# Side-chain substitutions in a nanobody against a bacterial Nudix hydrolase domain-containing protein

Target sequence: MDCSFNTAEGRFNFRVGAIILHNDMLLMVRNSRDPYYYSVGGRVKMNESIEAAVIREVFEETRIVYEIDRLAFIHENFFTLHTNGQRYHELSFFFYMKPSNRTNFVGGSFTQDGIEESLEWLPLSDLVNLKVYPQFFASELLKPVAEIKHFVTFE

Starting nanobody (VHH): QLQLQESGPGLVKPSETLSLTCTVSGGSIIDRNYIWSWIRQPPGKGLEWIGHILGTDITDYNPSLENRVTISVDTSKNQFSLKLSSVTAADTAVYYCARKSILLGSPDRGLYRGQGTLVTVSS

A model of the two together, with the target as the first chain:
């Protein structure tokens, strides 16, 4: 069961994302429905630590157990879907993962709605020219710092 | 108090399957905040990671061994096991089971290993 739920004041989403780098390339996800790239990750389950969640989500997408290097970002995103007026309060934790020599992935994956997803290696320098979520990856990953950074966005 | 105890045959014939079990006490094998590993040390060489498991189903293996290795869990006995098929003399080593926390703030981030068991592959 996801630790994400509806209330009278909107939907709360609790998510994790992984920052997986290889030769200055960032691993990102795209599906055939959505016009943007997003981080490898997903929703945290009830009674699941964010570390366990990010390892599980990366394994589901890549079939590789990447080790966690460090927590990099905490992101609160407040937005409303234009299609139905649903307000979202989204809390996301992003982790740098330790590098792996295994960069060849077997098979694809599907969303809960059966939409095909694909993994792509994107040069860090290209992110500014692409539709990527979260948007701050384009700048922050080029100049990483040791401290955890907290971002709050309203869309 | 966490304790890890390796068990299994100390002598295995070439081409057969090496089978070891790690019995865990003082902790739970299904706690997803820990990775449970098998490692080995061949005579006169350094430690070699064989593979690990998180929970009951998230496994990852050393690419050099992945075609011959299976790690599995018996939740009712709080154990995890190693099977290494088609063994040769090169698989002679001291085998250890081990645990470490995946939680960044945990004092258990270091690898905690058992005492080890020697497995000799010989005709």
């Amino acid at each position: 069961m996801d630790c994400s739920f509806n209330t009278a004041e909107g939907r709360f989403n609790f998510r994790v994302g992984a920052i997986i780098l290889h030769n200055d390339m960032l691993l990102m996800v795209r599906n055939s429905r959505d016009p943007y790239y997003y981080s490898v990750g997903g929703r945290v389950k009830m009674n699941e630590s964010i570390e366990a969640a990010v390892i599980r989500e990366v394994f589901e997408e890549t079939r590789i157990v990447y080790e966690i290097d460090r927590l990099a970002f905490i992101h609160e995103n407040f937005f409303t879907l234009h299609t139905n007026g649903q307000r979202y309060h989204e809390l996301s934790f992003f982790f740098y993962m330790k590098p792996s020599n295994r960069t060849n992935f077997v098979g694809g994956s599907f969303t809960q709605d059966g939409i095909e997803e694909s993994l792509e290696w994107l040069p860090l320098s290209d992110l500014v020219n692409l539709k990527v979520y979260p948007q701050f990856f384009a700048s922050e990953l080029l100049k990483p710092v040791a401290e955890i950074k907290h971002f709050v966005t309203f869309e | 108090q966490l304790q890890l105890q390796e068990s299994g045959p100390g002598l295995v014939k070439p081409s057969e399957t090496l089978s070891l079990t790690c019995t865990v006490s003082g902790g739970s094998i299904i706690d997803r905040n820990y990775i449970w590993s098998w490692i080995r040390q061949p005579p006169g060489k350094g430690l070699e990671w064989i593979g690990h498991i998180l929970g009951t189903d998230i496994t990852d293996y050393n690419p050099s061994l992945e075609n011959r290795v299976t790690i599995s869990v018996d939740t009712s006995k709080n154990q995890f096991s190693l099977k290494l098929s088609s063994v040769t003399a090169a698989d002679t080593a001291v085998y250890y089971c081990a645990r470490k926390s995946i939680l960044l703030g945990s004092p258990d981030r270091g690898l905690y290993r058992g005492q080890g068991t020697l497995v000799t592959v010989s005709s």

The site on this Nudix protein comprised a helix bearing Glu51, Ala52, Ile55, Arg56 and Phe59, the following loop and strand through Leu71, and nearby Ser49, Phe95, Lys98 and Arg102. The nanobody's CDR1 reached target Ser49, CDR2 lay across Phe59, Val65 and Arg102, and CDR3 spanned the helix and strands. Both chains are numbered sequentially, without an antibody numbering scheme.

All structures and effects came from computed predictions of the interface, and none was measured. Each round was compared with the reference, the best design up to that point.

## Round 1: N33Y

N33Y, in CDR1, was predicted to weaken binding greatly. Binder Asn33 had hydrogen-bonded to target Ser49, and the tyrosine variant could not be placed reliably. The ring may have been too large to preserve that bond.

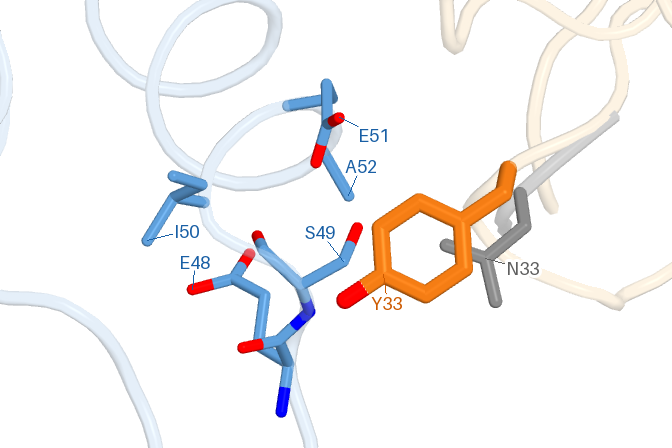
N33Y overlaid on the reference pose near target Ser49 and Glu51, with the old side chain gray, the new one orange and target residues blue. In every panel, a dashed line is a polar contact in that particular model; the discussion ignores those that don't recur across predictions.

## Round 2: L103N

The CDR3 substitution L103N was predicted to impair binding severely. Binder Leu103 had rested against target Glu51, whereas asparagine left the binding mode uncertain. A polar amide probably replaced leucine's hydrocarbon surface poorly.

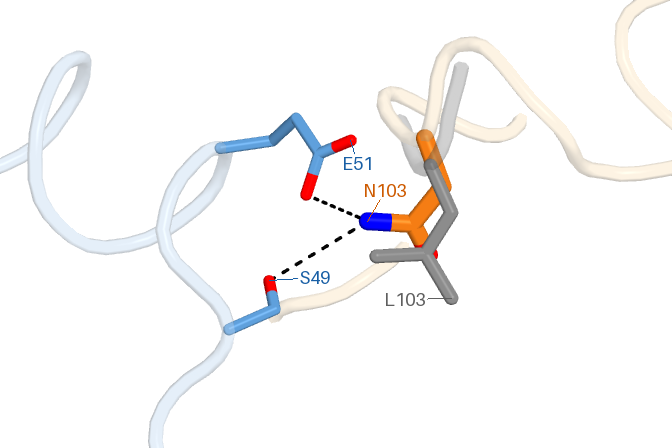
L103N beside target Ser49 and Glu51.

## Round 3: N33L+I102Y

Together, N33L+I102Y were predicted to weaken binding sharply. Leucine could not reproduce the side-chain hydrogen bonding of binder Asn33, while tyrosine added bulk where CDR3 Ile102 had fitted against target Glu51, Ala52 and Ile55. No dependable complex emerged, and either change could have been responsible.

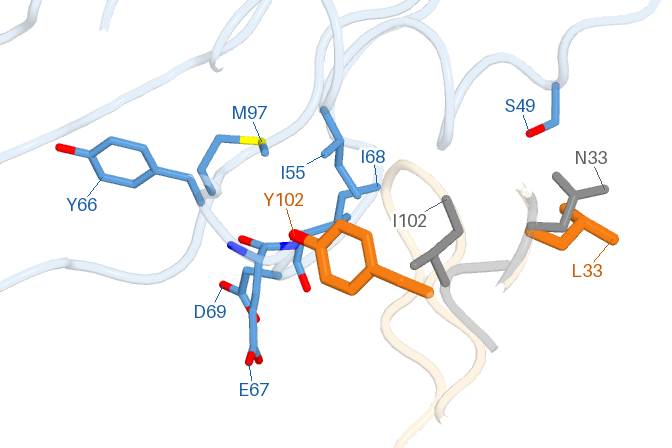
N33L+I102Y on the reference pose, with target Ser49, Ile55 and Ile68.

## Round 4: H52E+D60Y

The CDR2 pair H52E+D60Y was predicted to impair binding heavily. Both original residues had touched target Val65, and binder Asp60 had also hydrogen-bonded to its backbone and formed a salt bridge with target Arg102. The variant's position was unresolved; losing that charge pair plausibly contributed.

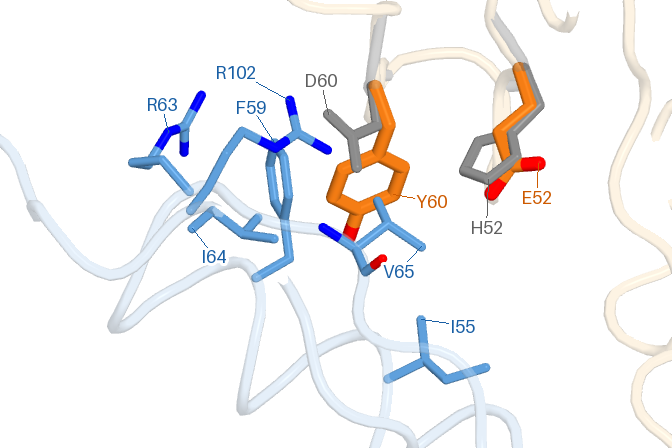
H52E+D60Y superimposed on the reference near target Phe59, Val65 and Arg102.

## Round 5: R32L+D60Q

R32L+D60Q was predicted to weaken binding substantially, leaving no trustworthy pose. Arg32 of CDR1 had only grazed target Ala52, so neutralizing binder Asp60 opposite target Arg102 seemed the likelier cause, although the two were not separated.

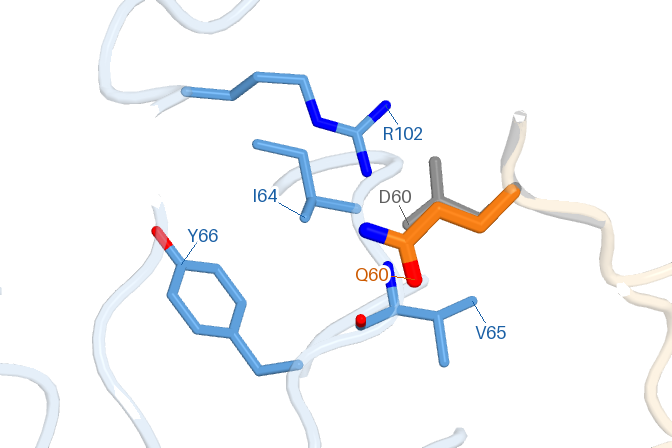
D60Q on the reference pose beside target Val65 and Arg102.

## Round 6: L103R

L103R was predicted to impair binding greatly. Arginine might in principle have paired with target Glu51, but no reliable arrangement replaced the leucine contact. Alongside round 2, this suggested that binder position 103 depended on nonpolar packing despite its acidic neighbor.

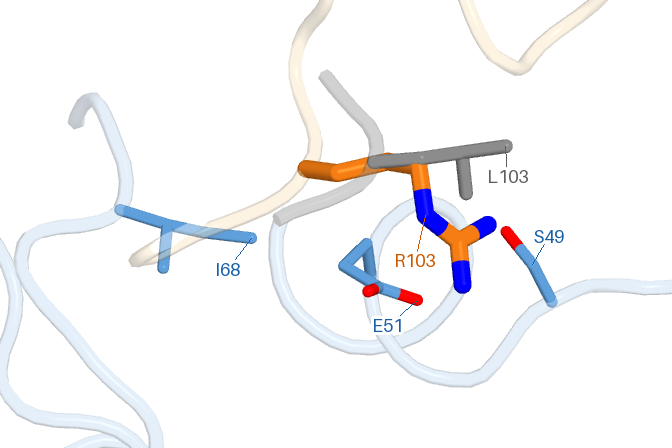
L103R overlaid on the reference near target Ser49, Glu51 and Ile68.

## Round 7: L104V

In CDR3, L104V was predicted to weaken binding severely. Binder Leu104 had nestled among target Ile68, Arg70, Leu71 and Phe95, its backbone hydrogen-bonded to Glu51. The variant had no clear placement, perhaps because valine was too short to fill this largely hydrophobic patch.

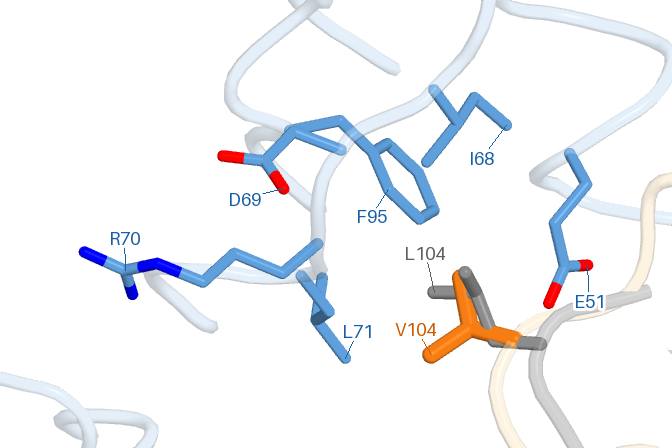
L104V among target Glu51, Ile68, Arg70, Leu71 and Phe95.

## Round 8: R32G+P107S

The combination R32G+P107S was predicted to impair binding sharply. The contacts did not explain why its pose became uncertain: binder Arg32 was peripheral, and Pro107 in CDR3 had no consistent target partner. Greater loop flexibility was one possibility.

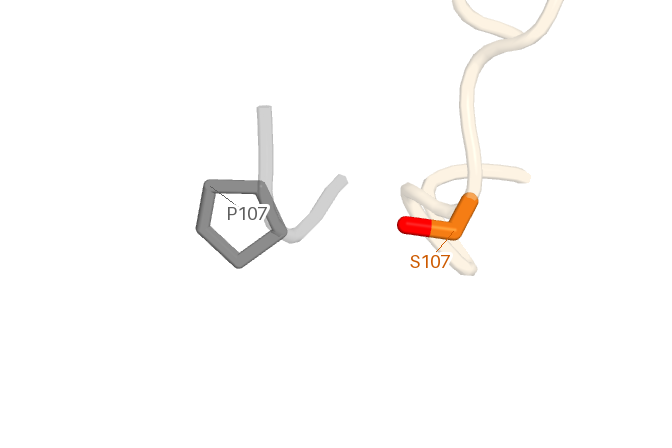
P107S on the reference pose, with no target residue close enough to draw.

## Round 9: I102A

I102A was predicted to weaken binding greatly. Alanine removed most of the side chain that had lain against target Glu51, Ala52 and Ile55, and the complex became ill defined, presumably for lack of that packing. The starting design remained the reference.

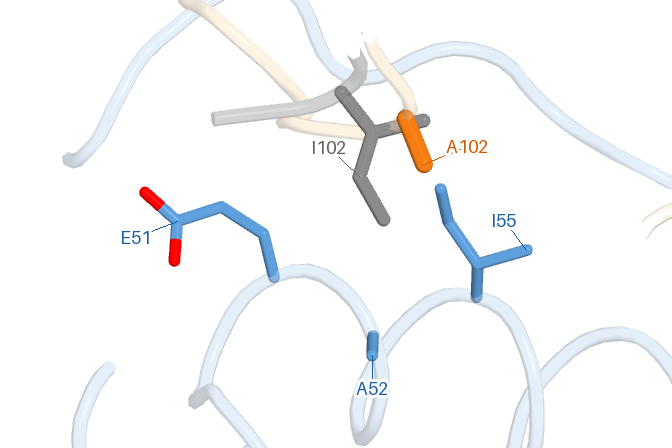
I102A superimposed on the reference beside target Glu51, Ala52 and Ile55.

## Round 10: L54F

L54F, in CDR2, was predicted to strengthen binding, and the variant became the reference. Leucine had only brushed target Ile55, whereas phenylalanine packed against both Ala52 and Ile55. Better coverage of this nonpolar helix face apparently outweighed new like-charge approaches, of binder Arg32 to target Arg56 and binder Lys100 to target Lys98.

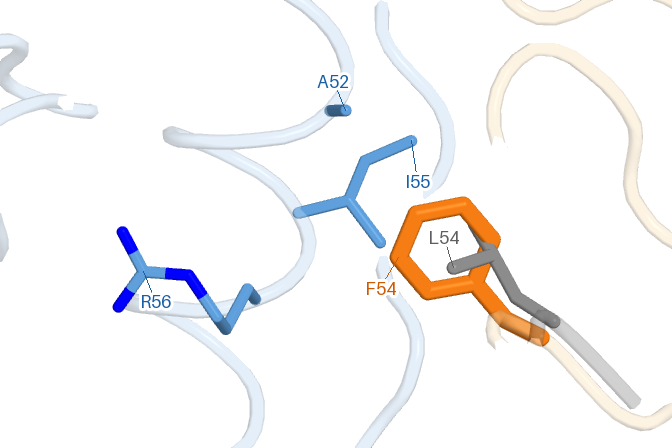
L54F beside target Ala52, Ile55 and Arg56.

## Round 11: F54D+L103Y

F54D+L103Y was predicted to impair binding heavily, and no credible pose was found. Aspartate put a charge where binder Phe54 had covered target Ala52 and Ile55, while tyrosine enlarged the residue facing target Glu51. Either could have disrupted the fit.

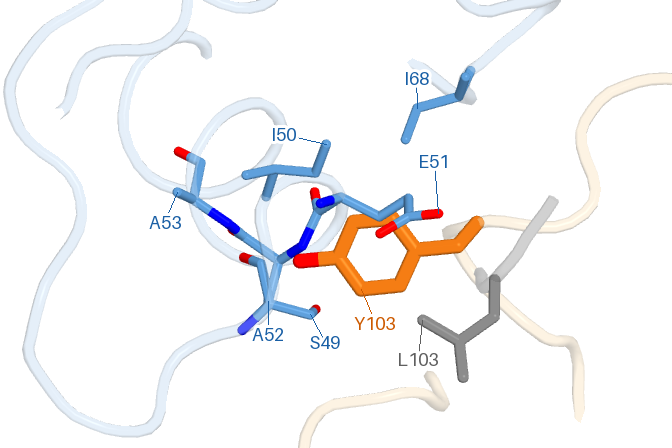
L103Y on the reference pose near target Ser49, Glu51 and Ile68.

## Round 12: D60S

D60S was predicted to weaken binding. Serine still touched target Val65 but lost aspartate's hydrogen bond to that residue's backbone, its packing against target Ile64 and its salt bridge with target Arg102. This single substitution supported the role for the carboxylate suggested by rounds 4 and 5.

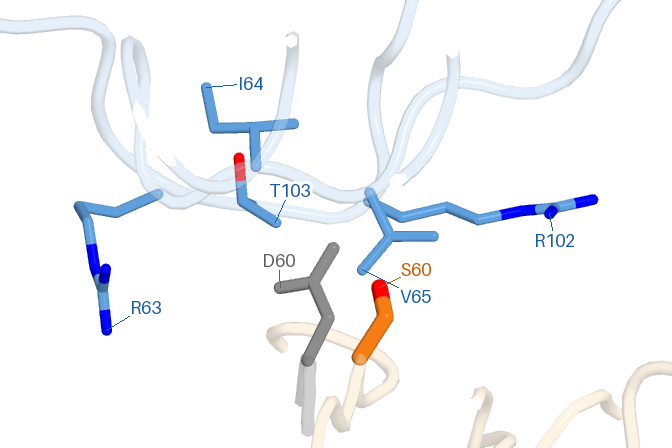
D60S with target Ile64, Val65 and Arg102.

## Round 13: I58M+I102V

I58M+I102V was predicted to improve binding greatly, and both substitutions joined L54F in the reference. In CDR2, Met58 reached target Arg56 and Phe59, whereas isoleucine in the preceding reference had packed only against Phe59. Binder Val102 kept target Glu51 and Ile55 but gave up Ala52.

Elsewhere, binder His52 gained a hydrogen bond to the backbone of target Val65, and framework Glu66 a salt bridge with target Arg102. The flexible methionine and smaller valine may have let the nanobody settle more favorably, but neither could be credited alone.

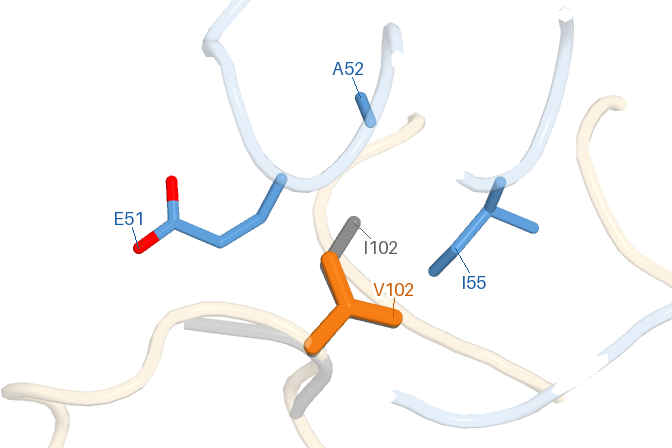
I102V beside target Glu51, Ala52 and Ile55.

## Round 14: T59Y

With T59Y, in CDR2, predicted binding was essentially unchanged, and the reference was kept. Threonine and tyrosine both merely skimmed target Phe59, Arg63 and Val65, so the ring apparently added no useful packing.

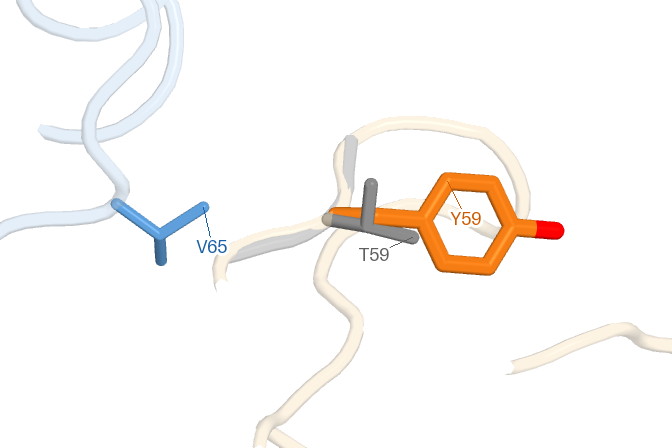
T59Y near target Val65.

## Round 15: Y61T

Y61T was predicted to leave binding about the same and was not adopted. The backbone hydrogen bond from CDR2 Tyr61 to target Arg102 gave way to a glancing contact, suggesting that neither the bond nor the ring mattered much.

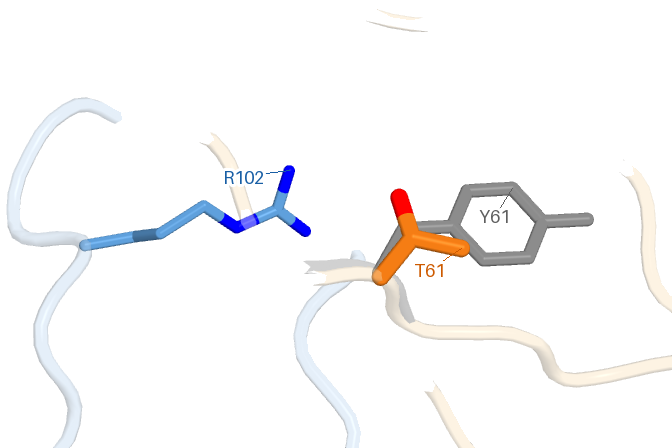
Y61T beside target Arg102.

## Round 16: Y61K+L103K

The pair Y61K+L103K was predicted to impair binding. Binder Lys61 lost the backbone bond to target Arg102, and Lys103 scarcely met target Glu51. Binder Asn33 also lost its bond to target Ser49, and Val102 its packing against Glu51. Since position 61 had tolerated threonine, L103K was the more plausible cause, though it was not tested alone.

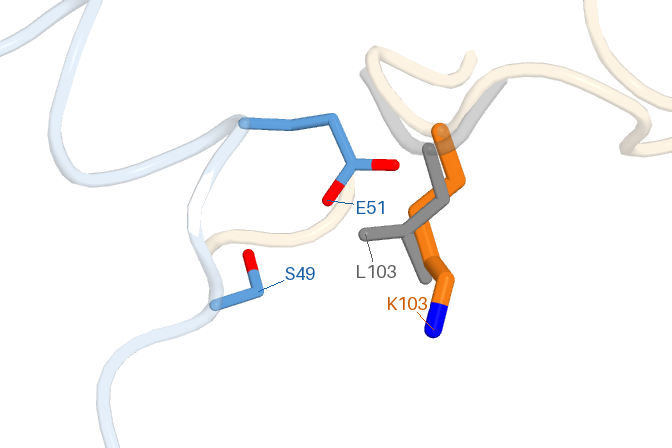
L103K near target Ser49 and Glu51.

## Round 17: M58W+L104D

M58W+L104D was predicted to weaken binding severely, with no well-defined complex. Aspartate brought a charge to the patch around target Ile68, Leu71 and Phe95, and tryptophan may have crowded target Arg56 and Phe59. Their separate costs remained unknown.

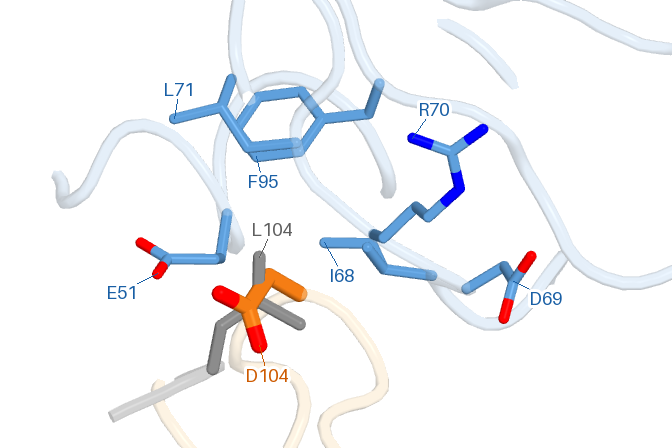
L104D overlaid on the reference among target Ile68, Arg70, Leu71 and Phe95.

## Round 18: F54L+V102K

F54L+V102K was predicted to impair binding greatly, and the variant could not be positioned with confidence. It removed the ring covering target Ala52, Ile55 and Arg56 and put a long, charged residue where valine had met target Glu51 and Ile55. Because the starting design had accommodated Leu54, the lysine was probably the greater burden.

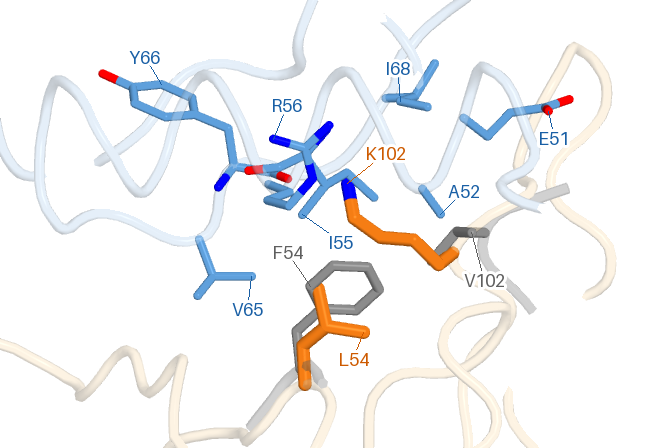
F54L+V102K on the reference pose with target Glu51, Ala52, Ile55 and Arg56.

## L54F+I58M+I102V and the preferences of the site

The best design carried L54F+I58M+I102V. Its interface was modelled with confidence, and its predicted binding was far stronger than that of the starting nanobody.

Final sequence: QLQLQESGPGLVKPSETLSLTCTVSGGSIIDRNYIWSWIRQPPGKGLEWIGHIFGTDMTDYNPSLENRVTISVDTSKNQFSLKLSSVTAADTAVYYCARKSVLLGSPDRGLYRGQGTLVTVSS

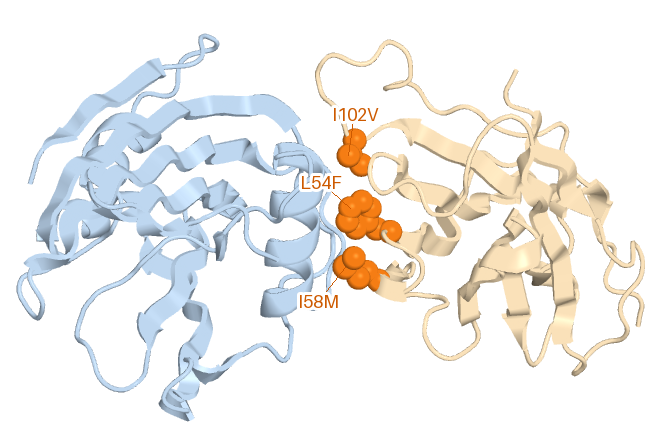
The whole final complex, with the target pale blue, the binder pale orange and the side chains changed by L54F+I58M+I102V as orange spheres.

The predictions favored closely sized nonpolar side chains along the target helix: an aromatic residue at binder position 54, methionine at 58 together with valine at 102, and leucine at 103. Binder Leu104 extended this surface to target Ile68, Leu71 and Phe95. Polar contacts surrounded it, with binder Asp60 linking target Val65 and Arg102, and binder Asn33 meeting target Ser49. Binder His52, Glu66 and Lys100 engaged target Val65, Arg102 and Glu67, respectively, but were never varied alone.

The predictions disfavored shortening binder Leu104, trimming position 102 to alanine, placing polar or charged residues at 103, adding a ring at 33 and removing the carboxylate at 60. Charges at 54, 102 and 104 also fared badly, although each was tried only in a pair. Binder positions 59 and 61 each tolerated a substitution, without predicted gain.